# Shaping a nanobody against a Sphingomonas DUF1318 protein

A glutamate sits on a helix of our target, a DUF1318 domain-containing protein from Sphingomonas. Its charged tip can accept hydrogen bonds, while the short carbon stem behind it gives greasy side chains something to lean on. The starting nanobody meets it with a histidine and two leucines. Every structure and binding outcome here is a model's prediction, and none comes from a laboratory measurement.

Target sequence: MIRWAGLLLAAVAGAAVAQGAYFDARAAGQVGERFDGYLGYTQVQPSPRARAQTETINIRRRALYSDLAQRRGASPSEVGITAGCTLLGRVAVGESYMLADGQWRRRSAGQPAPVPDYCTGG

Starting nanobody: QLQLVESGGGLVQAGGSMRLSCAASGSISFIGMGWHRQAPGKQRELVAAILGSRIWYDDSVKGRFTISRDNTKNTVYLQMNSLKVEDTAVYYCARLLDPRDFKFYWGQGTQVTVSS

Predicted complex (target, then binder):
């Protein structure tokens, strides 16, 4: 099995992480990773700066997921969910994340990164 | 390699119901599975997925479509109710991408045509 396809998706997820540039709202758990590969808000009234940064990242992610989906004959939602597997693996202690149940959680000390079971394959 | 075969498509009147089946050649117990659709000239879209113990639906089908899985038969189902002309498409069963392997798996698809 050639791992070049995995490097491409890891590069897409890595580019999404780089475009998601570290910022205080994420470190504070006010913005977090969703299982579908997009950042989301854990509160109803995020600051204008947090909103601008988050929306910039999500616009870039949407473009990346759509491009890869077209190249691979997949759907953008499927690419986003797959990239979410990598992005959830990079959630730091104290950061927020949302799994497919739609509920926000924080990664606690001692908890492994919140990678869902479907991300490890069968 | 995992092989997927869709069945159950056909012609149905708007407002009607249809159930699609996806038979897998191996175990689907611990992988993400989904139904996609593609209408002519449109981008393929994920309409429903089983993600571990959780289920996700696209907003366009919530309340009308139900995805389910029978792990003992290695089969995924899509129950489609209250069908609309806009639901006309080829429907594909797919294993969601394995981030460690990154293989894309598609079945042959099954045509669903909703007449007005």
């Amino acid at each position: 099995m050639i791992r070049w396809a995995g490097l491409l998706l890891a590069a897409v997820a890595g580019a999404a992480v780089a475009q998601g540039a570290y910022f205080d709202a994420r470190a504070a758990g006010q913005v977090g990773e969703r299982f579908d590969g997009y950042l989301g808000y854990t509160q109803v009234q995020p600051s204008p700066r947090a909103r601008a940064q988050t929306e910039t990242i999500n616009i870039r992610r949407r473009a990346l997921y759509s491009d890869l989906a077209q190249r691979r004959g997949a759907s953008p939602s499927e690419v986003g969910i797959t990239a979410g597997c990598t992005l959830l693996g990079r959630v730091a202690v104290g950061e927020s994340y949302m799994l497919a149940d739609g509920q926000w959680r924080r990664r606690s000390a001692g908890q492994p990164a919140p990678v869902p079971d479907y991300c490890t394959g069968g | 390699q995992l092989q997927l075969v869709e069945s159950g498509g056909g012609l149905v009147q708007a407002g009607g119901s249809m159930r699609l089946s996806c038979a897998a050649s191996g175990s689907i117990s611990f992988i993400g599975m989904g139904w996609h659709r593609q209408a002519p000239g449109k981008q393929r879209e994920l309409v429903a997925a089983i993600l571990g113990s959780r289920i996700w639906y696209d907003d366009s089908v919530k309340g009308r479509f139900t995805i389910s899985r029978d792990n003992t038969k290695n089969t995924v189902y899509l129950q489609m109710n209250s069908l609309k002309v806009e639901d006309t498409a080829v429907y594909y069963c797919a294993r969601l991408l394995d981030p460690r392997d990154f293989k894309f798996y598609w079945g042959q698809g099954t045509q669903v045509t909703v007449s007005s």

Residues are numbered sequentially along each chain, without an antibody numbering scheme, and the target's glutamate is Glu78. The nanobody's third binding loop, CDR3, lies against it and the nearby Thr82 and Cys85. CDR2 covers a hydrophobic patch formed by the target's Phe35, Ile81, Ala100 and Tyr118, while CDR1 reaches the end of the target chain. Each design below is made from the working design, meaning the best so far, and is compared with it. Replacements are always in the nanobody.

Design 1. Gly52→Thr adds a branched side chain in CDR2, where the glycine just grazes the target's Asp117 and Tyr118. Predicted binding is much weaker. The model cannot place this variant reliably, so there are no new contacts to read. Glycine fits tight spaces and allows unusual backbone angles, and either property may matter here.

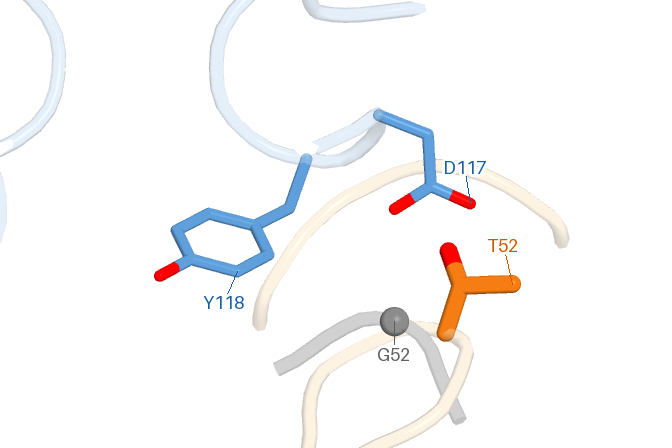
Gly52→Thr laid onto the earlier design's pose, with the old residue in gray, the new one in orange and the target's Asp117 and Tyr118 in blue. Throughout, dashed lines are the polar contacts of just the one model drawn; only those that persist from model to model count as bonds in the text.

Design 2. Asp98→Ser removes a negative charge from CDR3, at a residue in slight contact with the target's Gly121. Predicted binding is essentially unchanged, and the working design keeps its aspartate. Serine finds no lasting partner on the target, which suggests that neither side chain contributes much to the interface.

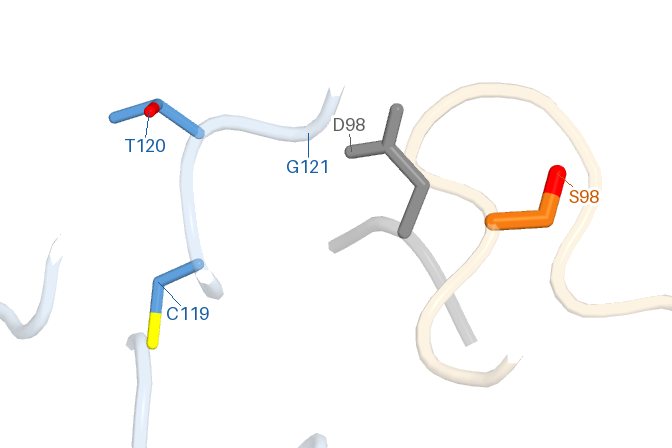
Asp98→Ser beside the target's Cys119, Thr120 and Gly121.

Design 3. In CDR1, Gly32→Ile puts a bulky hydrophobic residue where glycine brushes the target's Tyr118. The replacement is predicted to weaken binding. No dependable pose emerges. Isoleucine might seem a natural partner for an aromatic ring, but there may be too little room for it at the base of this loop.

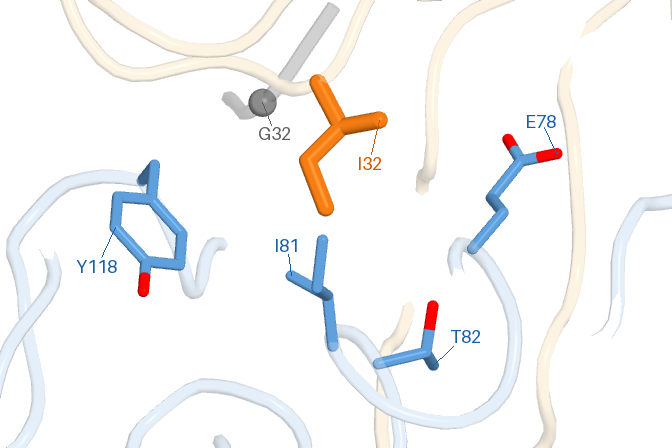
Gly32→Ile with the target's Glu78, Ile81, Thr82 and Tyr118.

Design 4. Leu51→Ile in CDR2 comes together with Arg100→Gln in CDR3. The leucine nestles among the target's Phe35, Ile81, Ala100 and Tyr118, and the arginine donates a hydrogen bond to the backbone of the target's Thr120. The pair gives a predicted loss. One replacement reshapes a hydrophobic side chain and the other removes a charge, but the complex is too uncertain to show what either does.

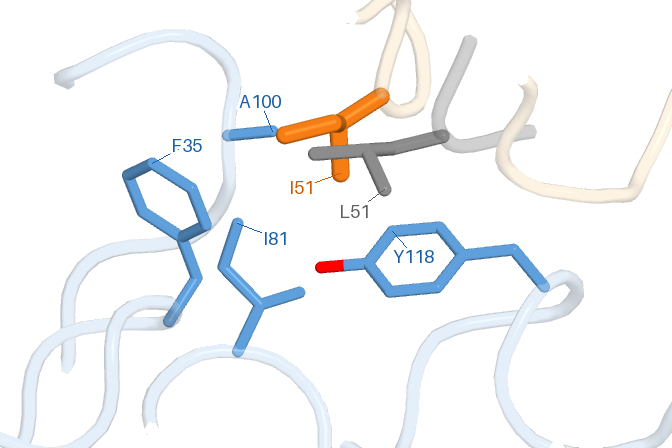
Leu51→Ile among the target's Phe35, Ile81, Ala100 and Tyr118.

Design 5. Arg100→Asp reverses the charge of the CDR3 residue that bonds to the target's Thr120 backbone. This variant is expected to be a far weaker binder, and its position on the target is unresolved. Aspartate is short and cannot donate a side-chain hydrogen bond, so losing arginine's reach and bonding ability is a plausible cause.

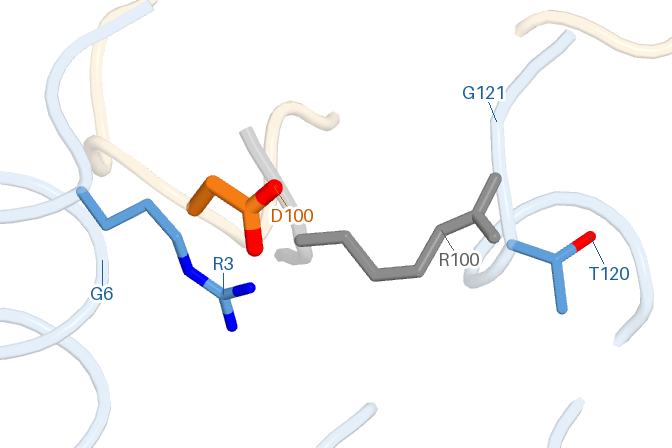
Arg100→Asp laid onto the earlier design's pose, near the target's Arg3, Gly6, Thr120 and Gly121.

Design 6. Arg54→Gly strips a side chain from CDR2. The arginine rests on the target's Ala100 and Asp101, forms a salt bridge with that aspartate, and lies close to the target's Arg105. Predicted binding is much stronger, and this becomes the working design. Glycine only skims Ala100 and Asp101. In the nanobody's framework, Leu46 now meets the target's Glu78, while Gln43 and Arg44 let go of the target's Pro76 and Gly73. Relief from repulsion between the two arginines, or a loop freer to settle, may outweigh the lost salt bridge.

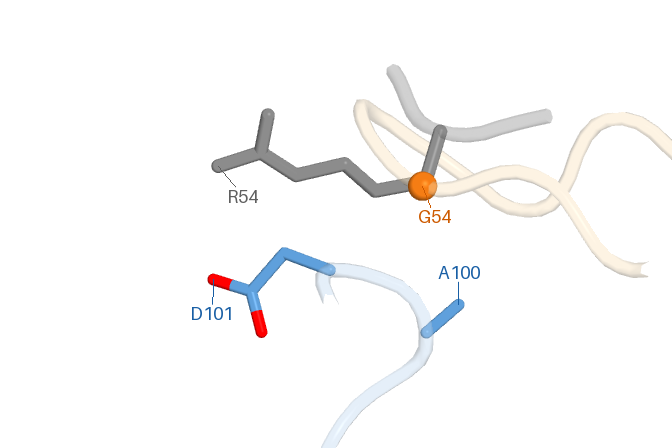
Arg54→Gly next to the target's Ala100 and Asp101.

Design 7. Trp56→Tyr exchanges aromatic residues in CDR2, where tryptophan lies against the target's Phe35, Ser77 and Ile81. The prediction shows no real change in binding, so tryptophan stays. Tyrosine holds on to Phe35 and Ser77 and adds a hydrogen bond to the serine, but it misses Ile81, and the nanobody's Leu46 parts from the target's Glu78. The new bond may roughly pay for the lost packing.

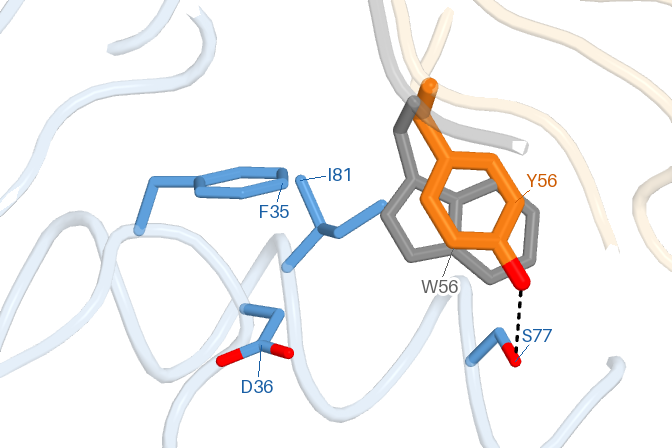
Trp56→Tyr with the target's Phe35, Asp36, Ser77 and Ile81.

Design 8. Gly52→Lys is paired with Phe102→Ile. The CDR2 glycine lightly touches the target's Tyr118, and the CDR3 phenylalanine leans on the target's Thr82. The result is a large predicted loss, with no trustworthy pose. Crowding at position 52 would agree with design 1, although removing the aromatic ring could also contribute.

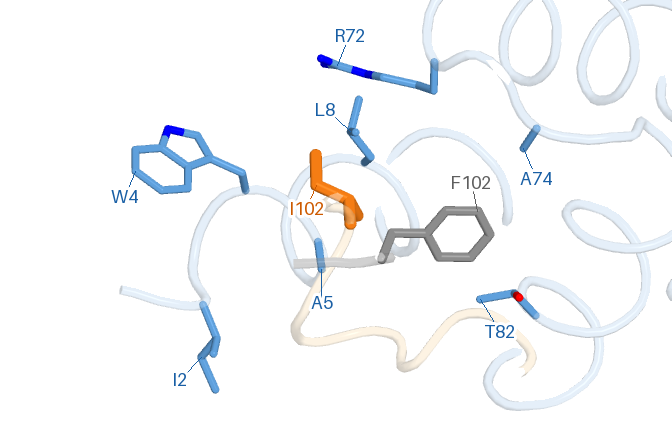
Phe102→Ile with target residues including Trp4, Ala5, Arg72 and Thr82.

Design 9. Leu51→Ile now appears alone, at the residue that sits among the target's Phe35, Ile81, Ala100 and Tyr118. It is predicted to diminish binding sharply. Isoleucine loses Ile81 while keeping the rest of the patch, and the nanobody's Gln43 regains the target's Pro76. Leucine and isoleucine have the same atoms, but isoleucine branches closer to the backbone, a shape that apparently fits this patch less well.

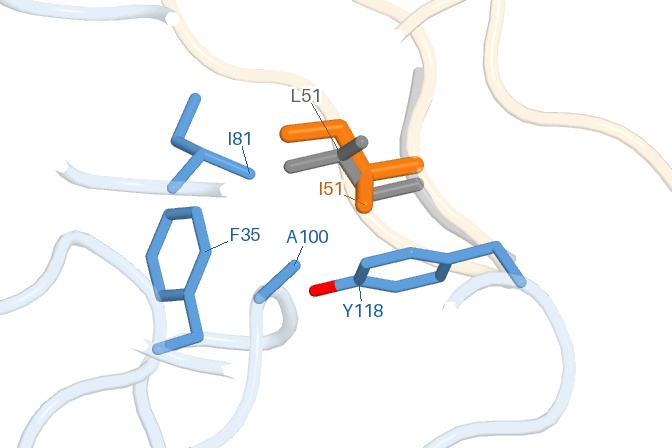
Leu51→Ile against the target's Phe35, Ile81, Ala100 and Tyr118.

Design 10. Leu51→Val shortens the side chain that spans the same hydrophobic patch. Predicted binding is far weaker. Valine still touches the target's Phe35 and Tyr118 but reaches neither Ile81 nor Ala100. With isoleucine's early branch and one carbon fewer, it probably leaves part of the patch unfilled.

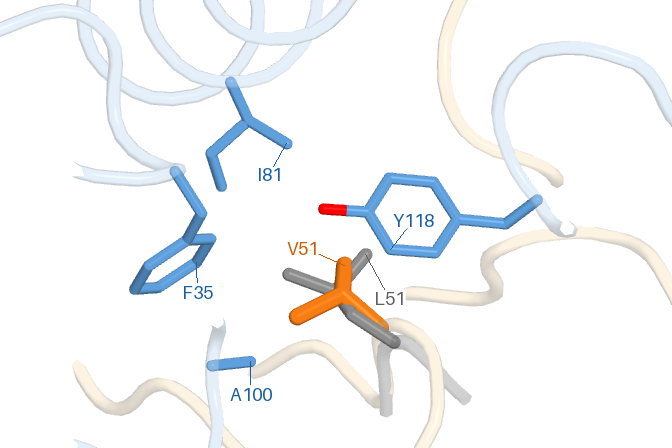
Leu51→Val among the target's Phe35, Ile81, Ala100 and Tyr118.

Design 11. Gly54→Phe places a large ring where glycine makes only glancing contact with the target's Ala100 and Asp101. The variant is expected to be a weaker binder. The ring does settle against both residues, but the nanobody's Leu46 and Trp56 lose the target's Glu78 and Ser77, respectively, as its Gln43 picks up the target's Pro76. Since an uncharged residue also falls short of glycine, bulk or reduced flexibility here may disturb how the rest of the nanobody sits.

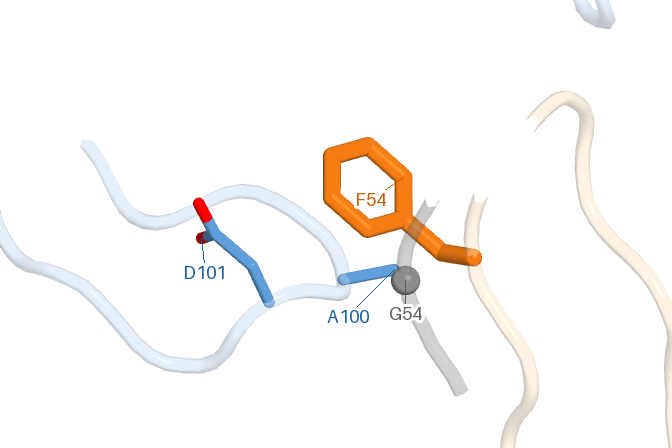
Gly54→Phe beside the target's Ala100 and Asp101.

Design 12. At the start of CDR3, Arg95→His changes a residue that hardly reaches the target's Gly121. This brings a predicted loss. Histidine has no consistent contact with the target, but so small a difference does not explain the outcome. The arginine may help support the loop's shape.

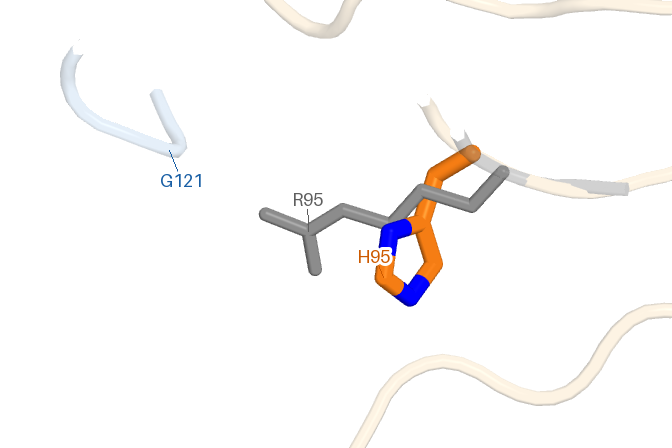
Arg95→His and the target's Gly121.

Design 13. Leu51→Phe offers an aromatic ring to leucine's partners on the target, Phe35, Ile81, Ala100 and Tyr118. Predicted binding is weaker. Phenylalanine touches all of them, yet the nanobody's Leu97 comes away from the target's Thr82. The larger ring may fit the patch only at the expense of CDR3 packing next door.

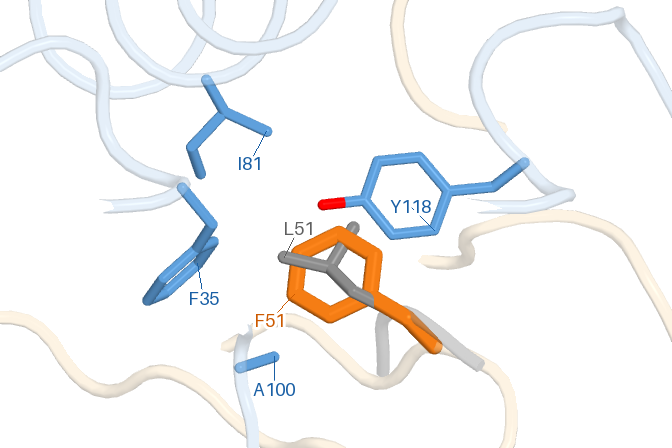
Leu51→Phe with the target's Phe35, Ile81, Ala100 and Tyr118.

Design 14. Leu97→Ile and Phe104→Tyr both alter CDR3. In the working design, the leucine rests on the target's Thr82, and the phenylalanine on its Ala74 and Glu78. Together they are predicted to strengthen binding, and both are carried forward. Isoleucine spreads across the target's Ile81, Thr82, Cys85 and Tyr118. Tyrosine lies against the target's Trp4 and Glu78 and forms a hydrogen bond with the glutamate. Broader hydrophobic packing and a hydroxyl for the carboxylate could both help, and their effects cannot be separated here.

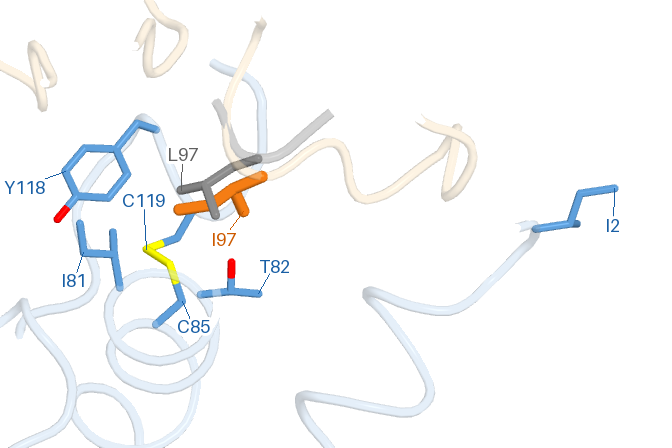
Leu97→Ile with target residues including Ile81, Thr82, Cys85 and Tyr118.

Design 15. Leu51→Phe is combined with Ile97→Met. The old residues share the target's Ile81 and Tyr118, with leucine also covering Phe35 and Ala100, and isoleucine Thr82 and Cys85. A much weaker binder is expected. The pose shifts: phenylalanine misses Ile81, and methionine leaves the hydrophobic surface for the target's Glu78, bonding to it through the backbone. The nanobody's His36 and Leu96 lose that glutamate, while its Pro99 and Phe102 find the target's Thr82 and Arg72. Changing both residues over the patch seems to unseat the central packing.

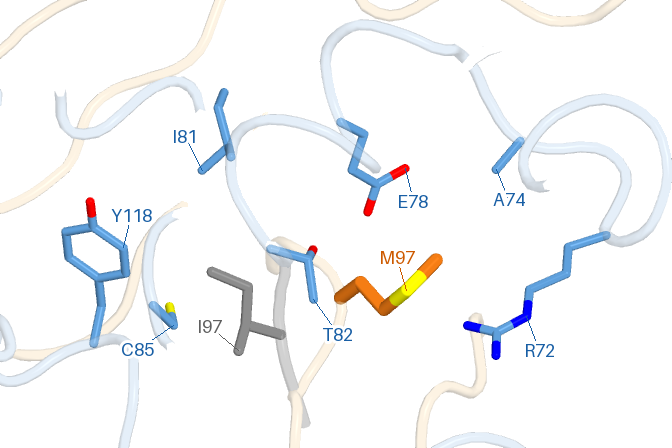
Ile97→Met with target residues including Glu78, Ile81, Thr82, Cys85 and Tyr118.

Design 16. Gly54→Asp accompanies Phe102→Pro. The glycine sits at the edge of the target's Ala100 and Asp101, and the phenylalanine now rests on the target's Arg3. The combination is predicted to weaken binding greatly, and the model settles on no reliable arrangement. The new aspartate could repel Asp101, and proline could distort CDR3, but neither is tested alone.

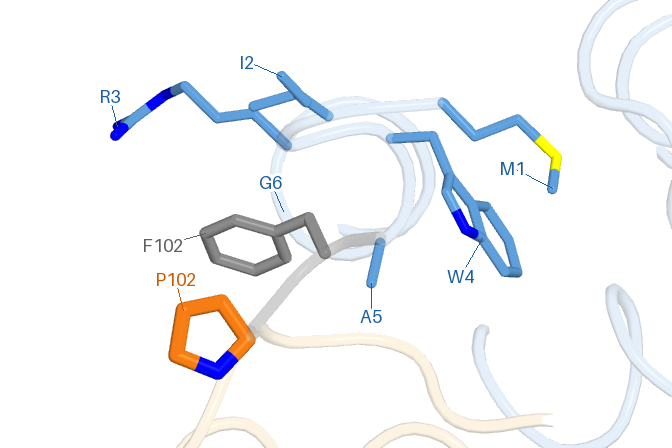
Phe102→Pro laid onto the earlier design's pose, beside the target's Met1 through Gly6.

Design 17. Arg95→Thr and Leu96→Thr change neighbors in CDR3. The arginine grazes the target's Gly121, while the leucine presses against its Glu78. The predicted loss is large, and the pose is too doubtful to interpret. Two short, polar, branched residues might remove packing around the glutamate, reshape the loop, or both.

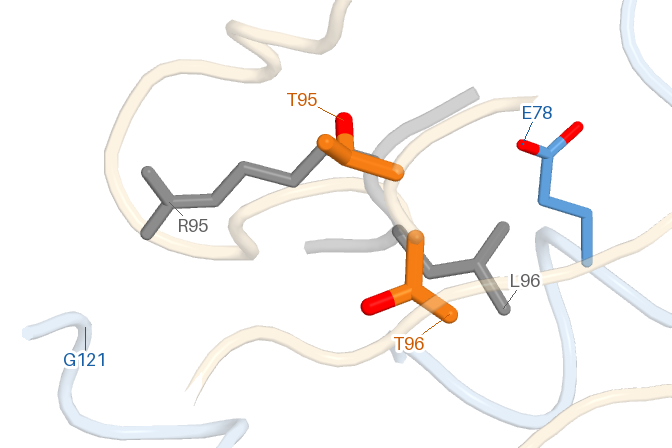
Arg95→Thr and Leu96→Thr with the target's Glu78 and Gly121.

Design 18. Ile55→Thr puts a smaller, more polar residue in CDR2, where isoleucine has only faint contact with the target's Ala100. The replacement is predicted to boost binding and joins the working design. The backbone of Thr55 now forms a hydrogen bond with the backbone of Ala100. Because that bond does not use the threonine's hydroxyl, the side chain probably acts indirectly, letting the two loops line up.

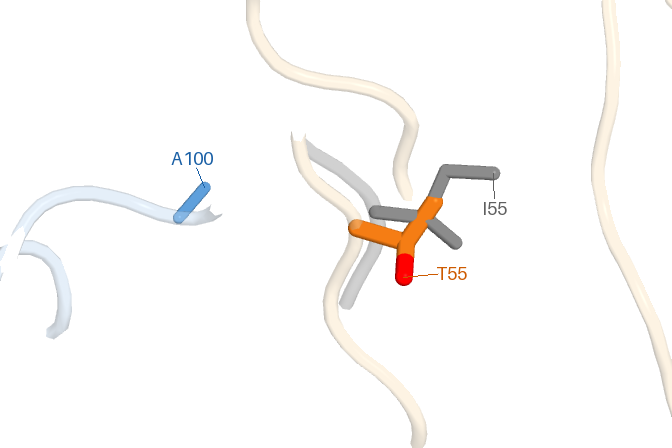
Ile55→Thr beside the target's Ala100.

Design 18 is the best overall. It carries Arg54→Gly, Ile55→Thr, Leu97→Ile and Phe104→Tyr. Its predicted binding is much stronger than that of the starting nanobody, and the model is confident about its interface.

Final nanobody: QLQLVESGGGLVQAGGSMRLSCAASGSISFIGMGWHRQAPGKQRELVAAILGSGTWYDDSVKGRFTISRDNTKNTVYLQMNSLKVEDTAVYYCARLIDPRDFKYYWGQGTQVTVSS

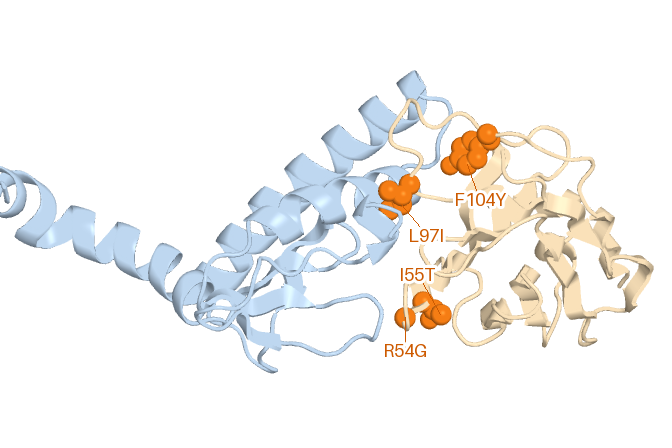
The final complex, with the target in pale blue, the nanobody in pale orange and the side chains that differ from the start as orange spheres.

What does this target want from a binder? The predictions favor closely fitted hydrophobic side chains over its Phe35, Ile81 and Tyr118. At nanobody position 51 that means leucine, ahead of isoleucine, valine and phenylalanine. Isoleucine at position 97 continues the packing toward the target's Thr82 and Cys85, though its predicted gain comes jointly with tyrosine at 104. Position 56 takes tryptophan or tyrosine about equally well.

Around the target's Glu78, the favored arrangement combines packing from the nanobody's Leu46 and Leu96 with a hydrogen bond from its Tyr104. Beside the target's Ala100 and Asp101, the predictions prefer small CDR2 residues: glycine at 54, even at the cost of a salt bridge, and threonine at 55, where the backbones pair.

The predictions argue against adding bulk at the nanobody's Gly32, Gly52 or Gly54, reversing the charge of its Arg100, or trading its Arg95 for histidine. Most of those residues scarcely touch the target, so a light contact is a poor reason to assume that a position is free to change.